User: The target is a bacterial RidA family protein: MPASPFPHIYNTDQAPKAIGPYSQAAAAGDLLFISGQLPIDPQTGEFASGGIEERSRQCLNNVTAIAQAAETDLSRAVKVNIYLTDMGNFERVNRVYAEYFAGEPPARLAIQVAGLPKNADIEIEAVISL

The starting nanobody, numbered sequentially along its chain, is: QVQLQESGGGLVQAGGSLRLSCAASERTDDIYIVGWFRQAPGREREFLAQIMVAVGFPYYAESVKDRTTISRDNAKNTVYLEMNNLNADDTGIYFCAARLRGQSRSRLKFAYWGQGTQVTVSS

Predicted complex (target, then binder):
Amino acid sequence: MPASPFPHIYNTDQAPKAIGPYSQAAAAGDLLFISGQLPIDPQTGEFASGGIEERSRQCLNNVTAIAQAAETDLSRAVKVNIYLTDMGNFERVNRVYAEYFAGEPPARLAIQVAGLPKNADIEIEAVISL
Amino acid sequence: QVQLQESGGGLVQAGGSLRLSCAASERTDDIYIVGWFRQAPGREREFLAQIMVAVGFPYYAESVKDRTTISRDNAKNTVYLEMNNLNADDTGIYFCAARLRGQSRSRLKFAYWGQGTQVTVSS
Repeated sequence: MPASPFPHIYNTDQAPKAIGPYSQAAAAGDLLFISGQLPIDPQTGEFASGGIEERSRQCLNNVTAIAQAAETDLSRAVKVNIYLTDMGNFERVNRVYAEYFAGEPPARLAIQVAGLPKNADIEIEAVISL
Repeated sequence: QVQLQESGGGLVQAGGSLRLSCAASERTDDIYIVGWFRQAPGREREFLAQIMVAVGFPYYAESVKDRTTISRDNAKNTVYLEMNNLNADDTGIYFCAARLRGQSRSRLKFAYWGQGTQVTVSS
């Protein structure tokens, strides 16, 4: 335990593998920082089909899988950032989001950005207490 | 208070399948995650799968993910574990456990456990 590397790195095959110079998640102290999740299905490597609702679920499922690999979950989320290419989608995203954060939700940011990797229409990142 | 009861264990032929049930005695709105574990004789308890009850999102141990399905029926307050292609190494006591929503790491541990159900795989 005392010789663990800093930051502690977490990985799971139940979320998309890192395809560049980043980790799925890294922890320091009691905080887990989860890399932004694109709406990629880790089994197919493709974006979740359907509308923004399905892609929102995929992002949140990917965040959840990474949290679970670190033996924590979304009920301990501290901050969630939502990045959209079209803020007109916000209400639809928000309805899905509410299913994952019932109770006392974390702090949140939701903004429109000029673009996201792989031309995604949504990306979600999270900071979660261990 | 949450009480969990496993059922569906017993003798199974090698190559066969099991379907276990975990019924909760209370409403599931305080239950965040239900997990399944097993313990073979002389071995440590092994995580198999868990499900985030509200949204139905499953998470599986690597060793069993290709032959295991976890699901839930919120109307019956019940979580199911199905596992196929059983072999003798799958013999053991299978436990379900519940994690409640919490703000501390101790609350993230599985606090409520069933009594377990024996699964014995014969050749």

All structures and binding outcomes here are computed, with no affinity measurements behind them.

What does V55W+R99F+S104F do to the nanobody?

Expert: It is predicted to weaken binding greatly. Originally, CDR2's V55 rests against target E99 and Y100, while in CDR3, R99 forms a salt bridge with target D73 and S104 grazes target R76. The mutant cannot be placed reliably. Crowding or the lost charge pair could be responsible, so the starting design remains the template.

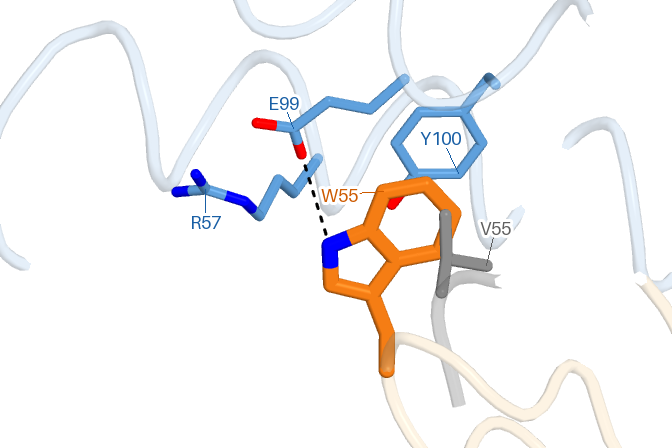
V55W near target R57, E99 and Y100, with the old side chain gray, the new orange and target residues blue. In every panel, a dashed line is a polar contact in that particular model; some don't hold up in repeat predictions, and the text doesn't count them.

User: And Y32S+G102F+S104A?

Expert: This is predicted to weaken binding, again leaving the pose uncertain. CDR1's Y32 lies against target D73 and S75 and hydrogen-bonds to the latter's backbone, whereas binder G102 has no steady contact. Losing the ring may matter, but the substitutions aren't separated.

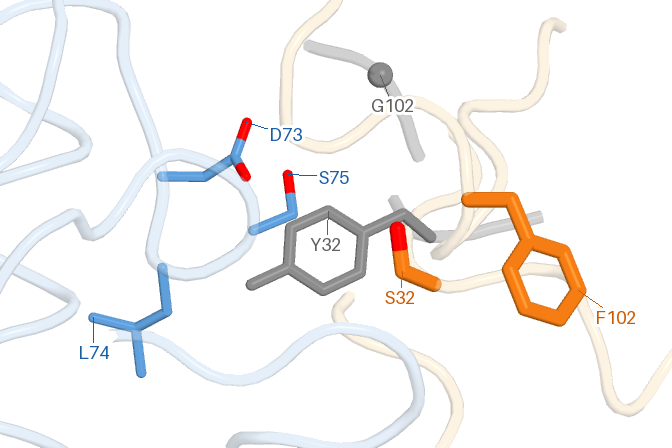
Y32S and G102F beside target D73, L74 and S75.

User: What about R99K+R101K?

Expert: The pair is predicted to strengthen binding and becomes the template. In CDR3, K99 keeps the salt bridge to target D73, while K101 eases away from target A102. Binder Y59 gains contact with target A69, and binder R107 hydrogen-bonds to target L130's backbone, though it nears the like-charged R76, which binder L108 leaves. The smaller lysines may let the loop settle differently.

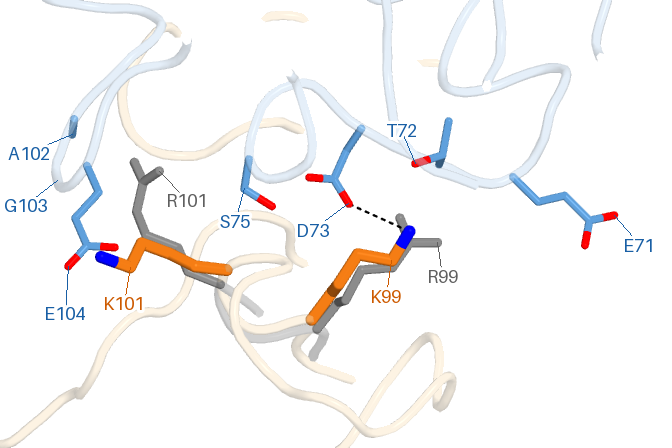
R99K+R101K with target residues including D73, S75 and A102.

User: How does F57Y fare?

Expert: It is predicted to weaken binding. CDR2's F57 sits on a target helix at N61, T64 and A65. Tyrosine keeps that packing and adds a hydrogen bond to N61's backbone, so the contacts don't explain the loss. Phenylalanine stays.

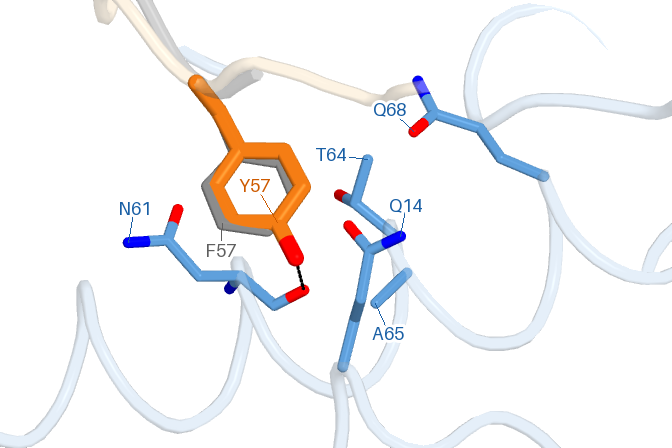
F57Y beside target N61, T64, A65 and Q68.

User: And V55A+F57Y+K109M?

Expert: This mutant is predicted to weaken binding sharply, with no dependable pose. Alanine offers target E99 and Y100 less surface than valine, F57Y is already unfavorable alone, and CDR3's K109 has no steady contact to lose. Both mutants replacing V55 fare badly, though neither isolates it.

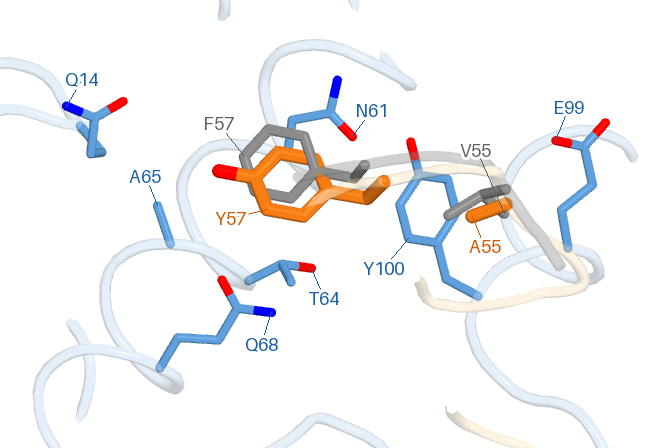
F57Y and V55A with target N61, T64, A65, E99 and Y100.

User: What happens with S104T?

Expert: Predicted binding is essentially unchanged. Like serine, threonine only brushes target R76, so its extra methyl apparently finds little to grip. The template stands.

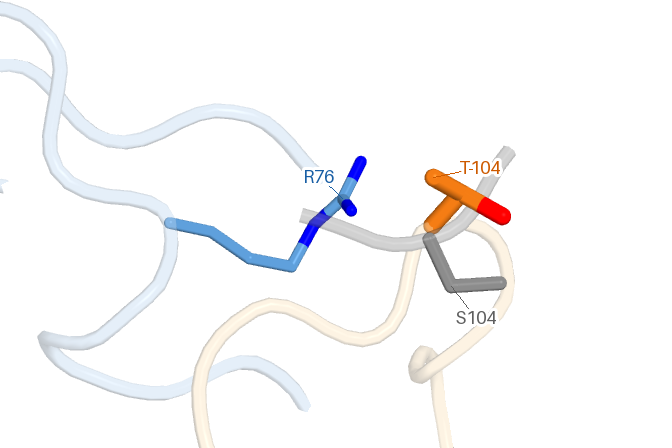
S104T near target R76.

User: What about Y32L+Y59A?

Expert: Together they are predicted to weaken binding severely. Leucine still meets target D73 but loses S75. CDR2's Y59 spans target Q14, A65, Q68 and A69, whereas alanine hardly reaches Q68. Binder Y60 and R107 also lose hydrogen bonds to target Q14 and L130. The broad rings probably supply packing that smaller side chains cannot, and both stay.

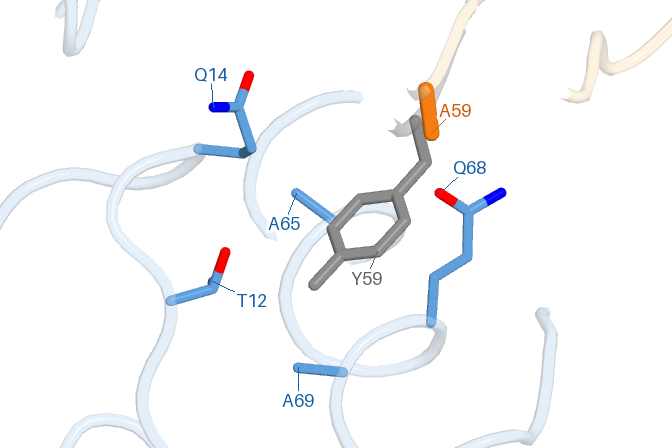
Y59A with target T12, Q14, A65, Q68 and A69.

User: And L100M+G102S+R107K in CDR3?

Expert: Predicted binding holds about level, so the template is retained. Binder positions 100 and 102 make no steady contact before or after. K107 gives up the hydrogen bond to target L130 but also escapes the like charge of target R76, effects that may cancel.

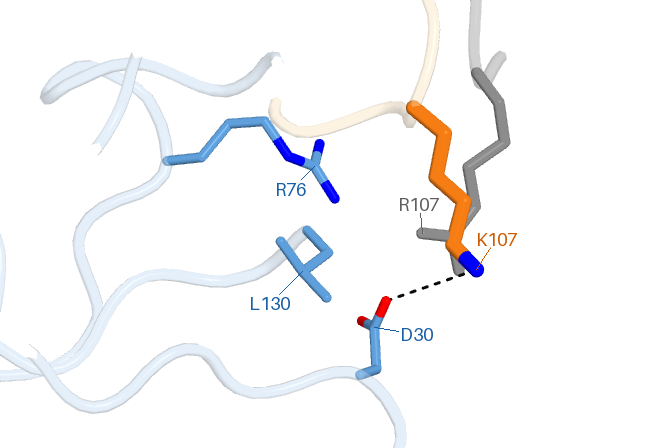
R107K near target D30, R76 and L130.

User: What does K109R do?

Expert: It is predicted to strengthen binding and is carried forward. Where lysine has no steady partner, the longer arginine lies against the target's acidic E71, though without a modelled salt bridge. Binder K99 gains a hydrogen bond to target S75, and binder S106's backbone gains one to target R76, suggesting a better-seated CDR3.

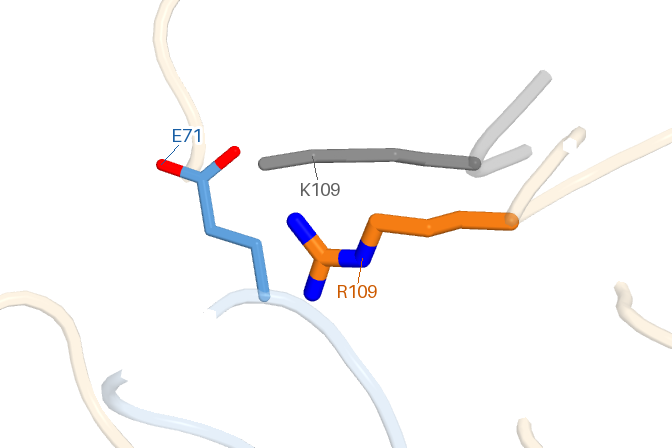
K109R beside target E71.

User: And A111Q?

Expert: This substitution is predicted to strengthen binding too, and joins the template. Neither residue at this CDR3 position makes steady target contact. Binder Y59 gains a hydrogen bond to target T12, but the contacts don't show how glutamine would cause that.

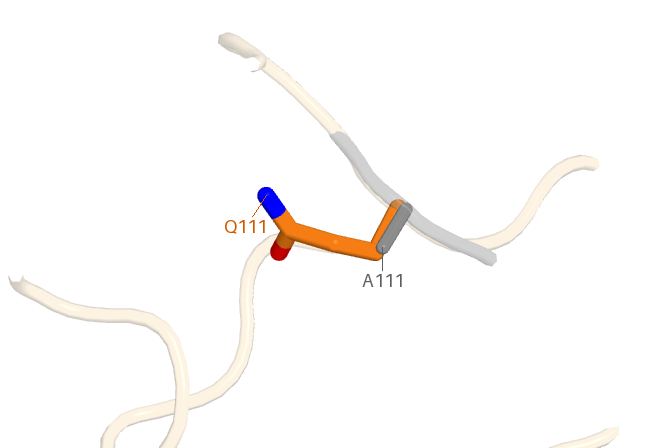
A111Q, with no target residue close enough to draw.

User: What does R107K do alone on this template?

Expert: It leaves predicted binding about the same and isn't adopted. Arginine now has a salt bridge to target D30 and a hydrogen bond to target L130's backbone, but remains near the positive R76. Lysine only skims these residues, perhaps shedding attraction and repulsion together.

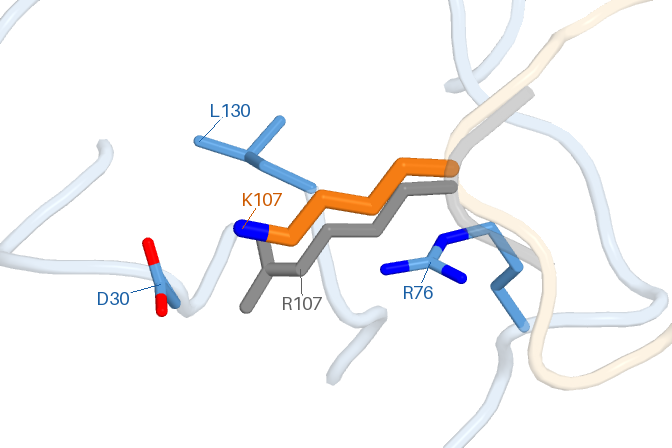
R107K with target D30, R76 and L130.

User: And G102S+R105G+R107K?

Expert: The combination is predicted to strengthen binding and becomes the template. Binder R105's backbone hydrogen-bonds to target R76, and glycine's bonds to both S75 and R76. K107 rests against R76 and S102 stays clear, while binder K99, S104 and S106 lose some contact. Glycine's flexibility may help the backbone fit, but R105G isn't tested alone.

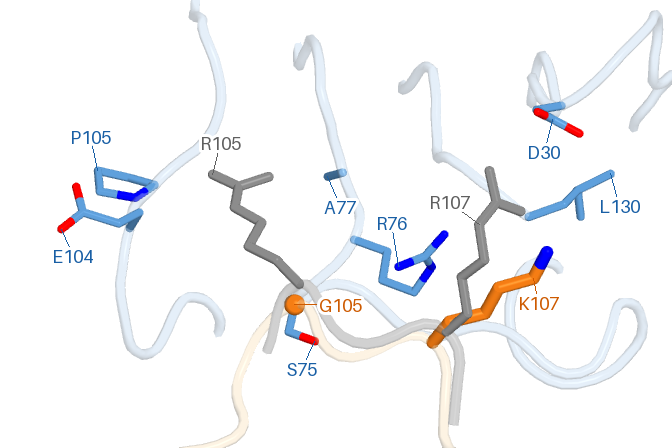
R105G and R107K near target D30, S75, R76 and L130.

User: What about F57Q?

Expert: Predicted binding changes little, so F57 remains. Glutamine touches and hydrogen-bonds to target N61 but abandons T64 and A65. Binder Y32 also trades a hydrogen bond to target Y100's backbone for contact with D73. A ring seems dispensable at position 57, yet bonding to N61 yields no net gain with either glutamine or tyrosine.

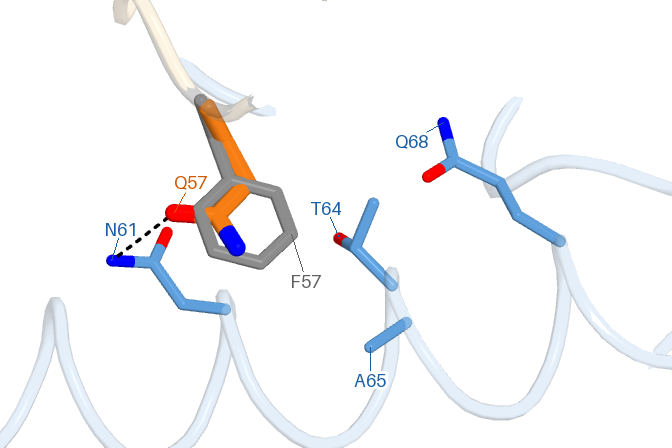
F57Q beside target N61, T64, A65 and Q68.

User: And D30S+S104A+L108K?

Expert: These are predicted to strengthen binding, and all enter the template. Binder S104 hydrogen-bonds to target A102's backbone, whereas alanine makes a small, plausibly nonpolar contact with that residue. Binder positions 30, in CDR1, and 108, in CDR3, lack steady contacts either way. The added positive charge might suit this acidic target, but no substitution can be singled out.

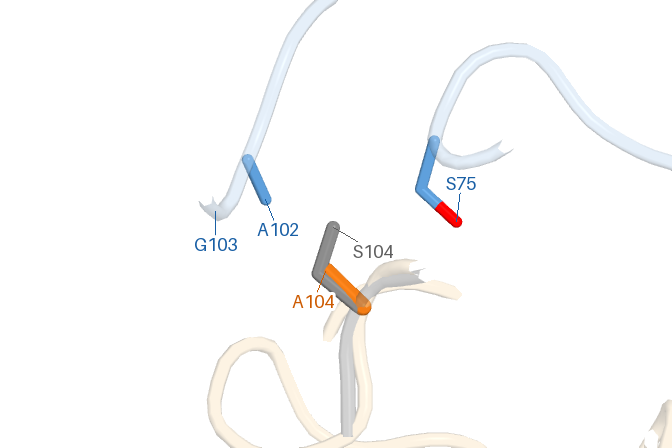
S104A near target S75, A102 and G103.

User: What does Y32R+K99Y do?

Expert: It is predicted to weaken binding substantially. Binder Y32 hydrogen-bonds to the backbones of target S75 and Y100; arginine still touches S75 but bonds to A102's backbone instead. Binder Y99 contacts target D73 and hydrogen-bonds to S75, yet cannot form lysine's salt bridge. Binder M52, Y59 and K101 also lose packing. A new salt bridge from binder K107 to target D30 apparently cannot compensate, and the template stays.

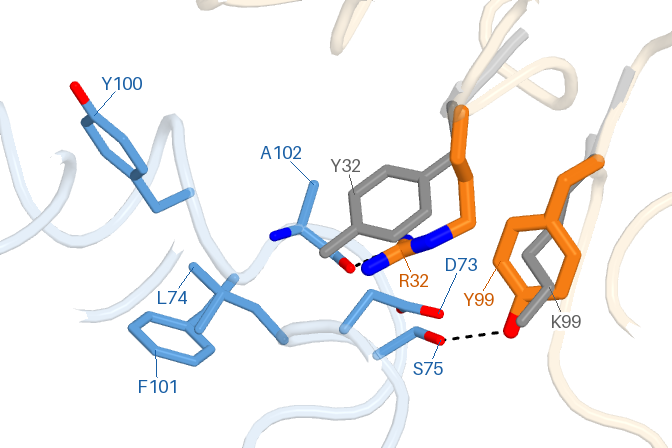
Y32R+K99Y with target D73, S75, Y100 and A102.

User: Which design comes out best overall?

Expert: The template carrying D30S+R99K+R101K+G102S+S104A+R105G+R107K+L108K+K109R+A111Q is predicted to bind far more strongly than the start, with a confidently modelled interface.

Its sequence is: QVQLQESGGGLVQAGGSLRLSCAASERTDSIYIVGWFRQAPGREREFLAQIMVAVGFPYYAESVKDRTTISRDNAKNTVYLEMNNLNADDTGIYFCAAKLKSQAGSKKRFQYWGQGTQVTVSS

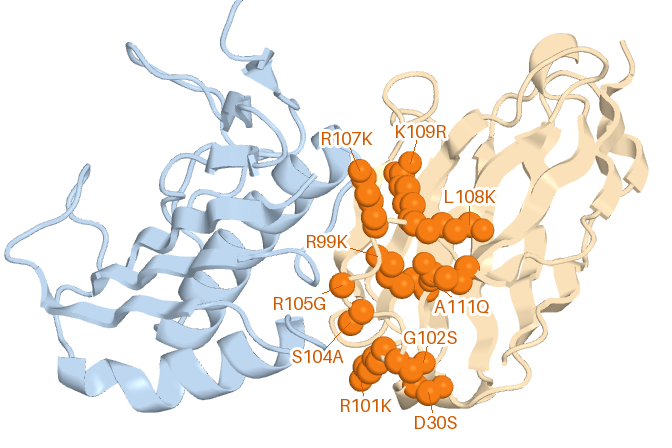
The final complex, with the target pale blue, the binder pale orange and side chains that differ from the start as orange spheres.

User: What does this target want from a binder?

Expert: The predictions favor a positive side chain at binder position 99 facing target D73, and tyrosine at 32 against target S75 and A102. In CDR2, they favor compact V55 against target E99 and Y100, and broad Y59 spanning target T12, Q14 and the A65–A69 helix. Position 57 accepts phenylalanine or glutamine.

In CDR3, they favor arginine at 109 beside target E71. The best design also has small residues at 104 and 105, meeting target A102 and the S75–R76 loop, while 107 tolerates arginine or lysine.

They disfavor tyrosine at 57, along with aromatics at 99 and replacements of Y32, V55 or Y59, although those last warnings all rest on combined substitutions.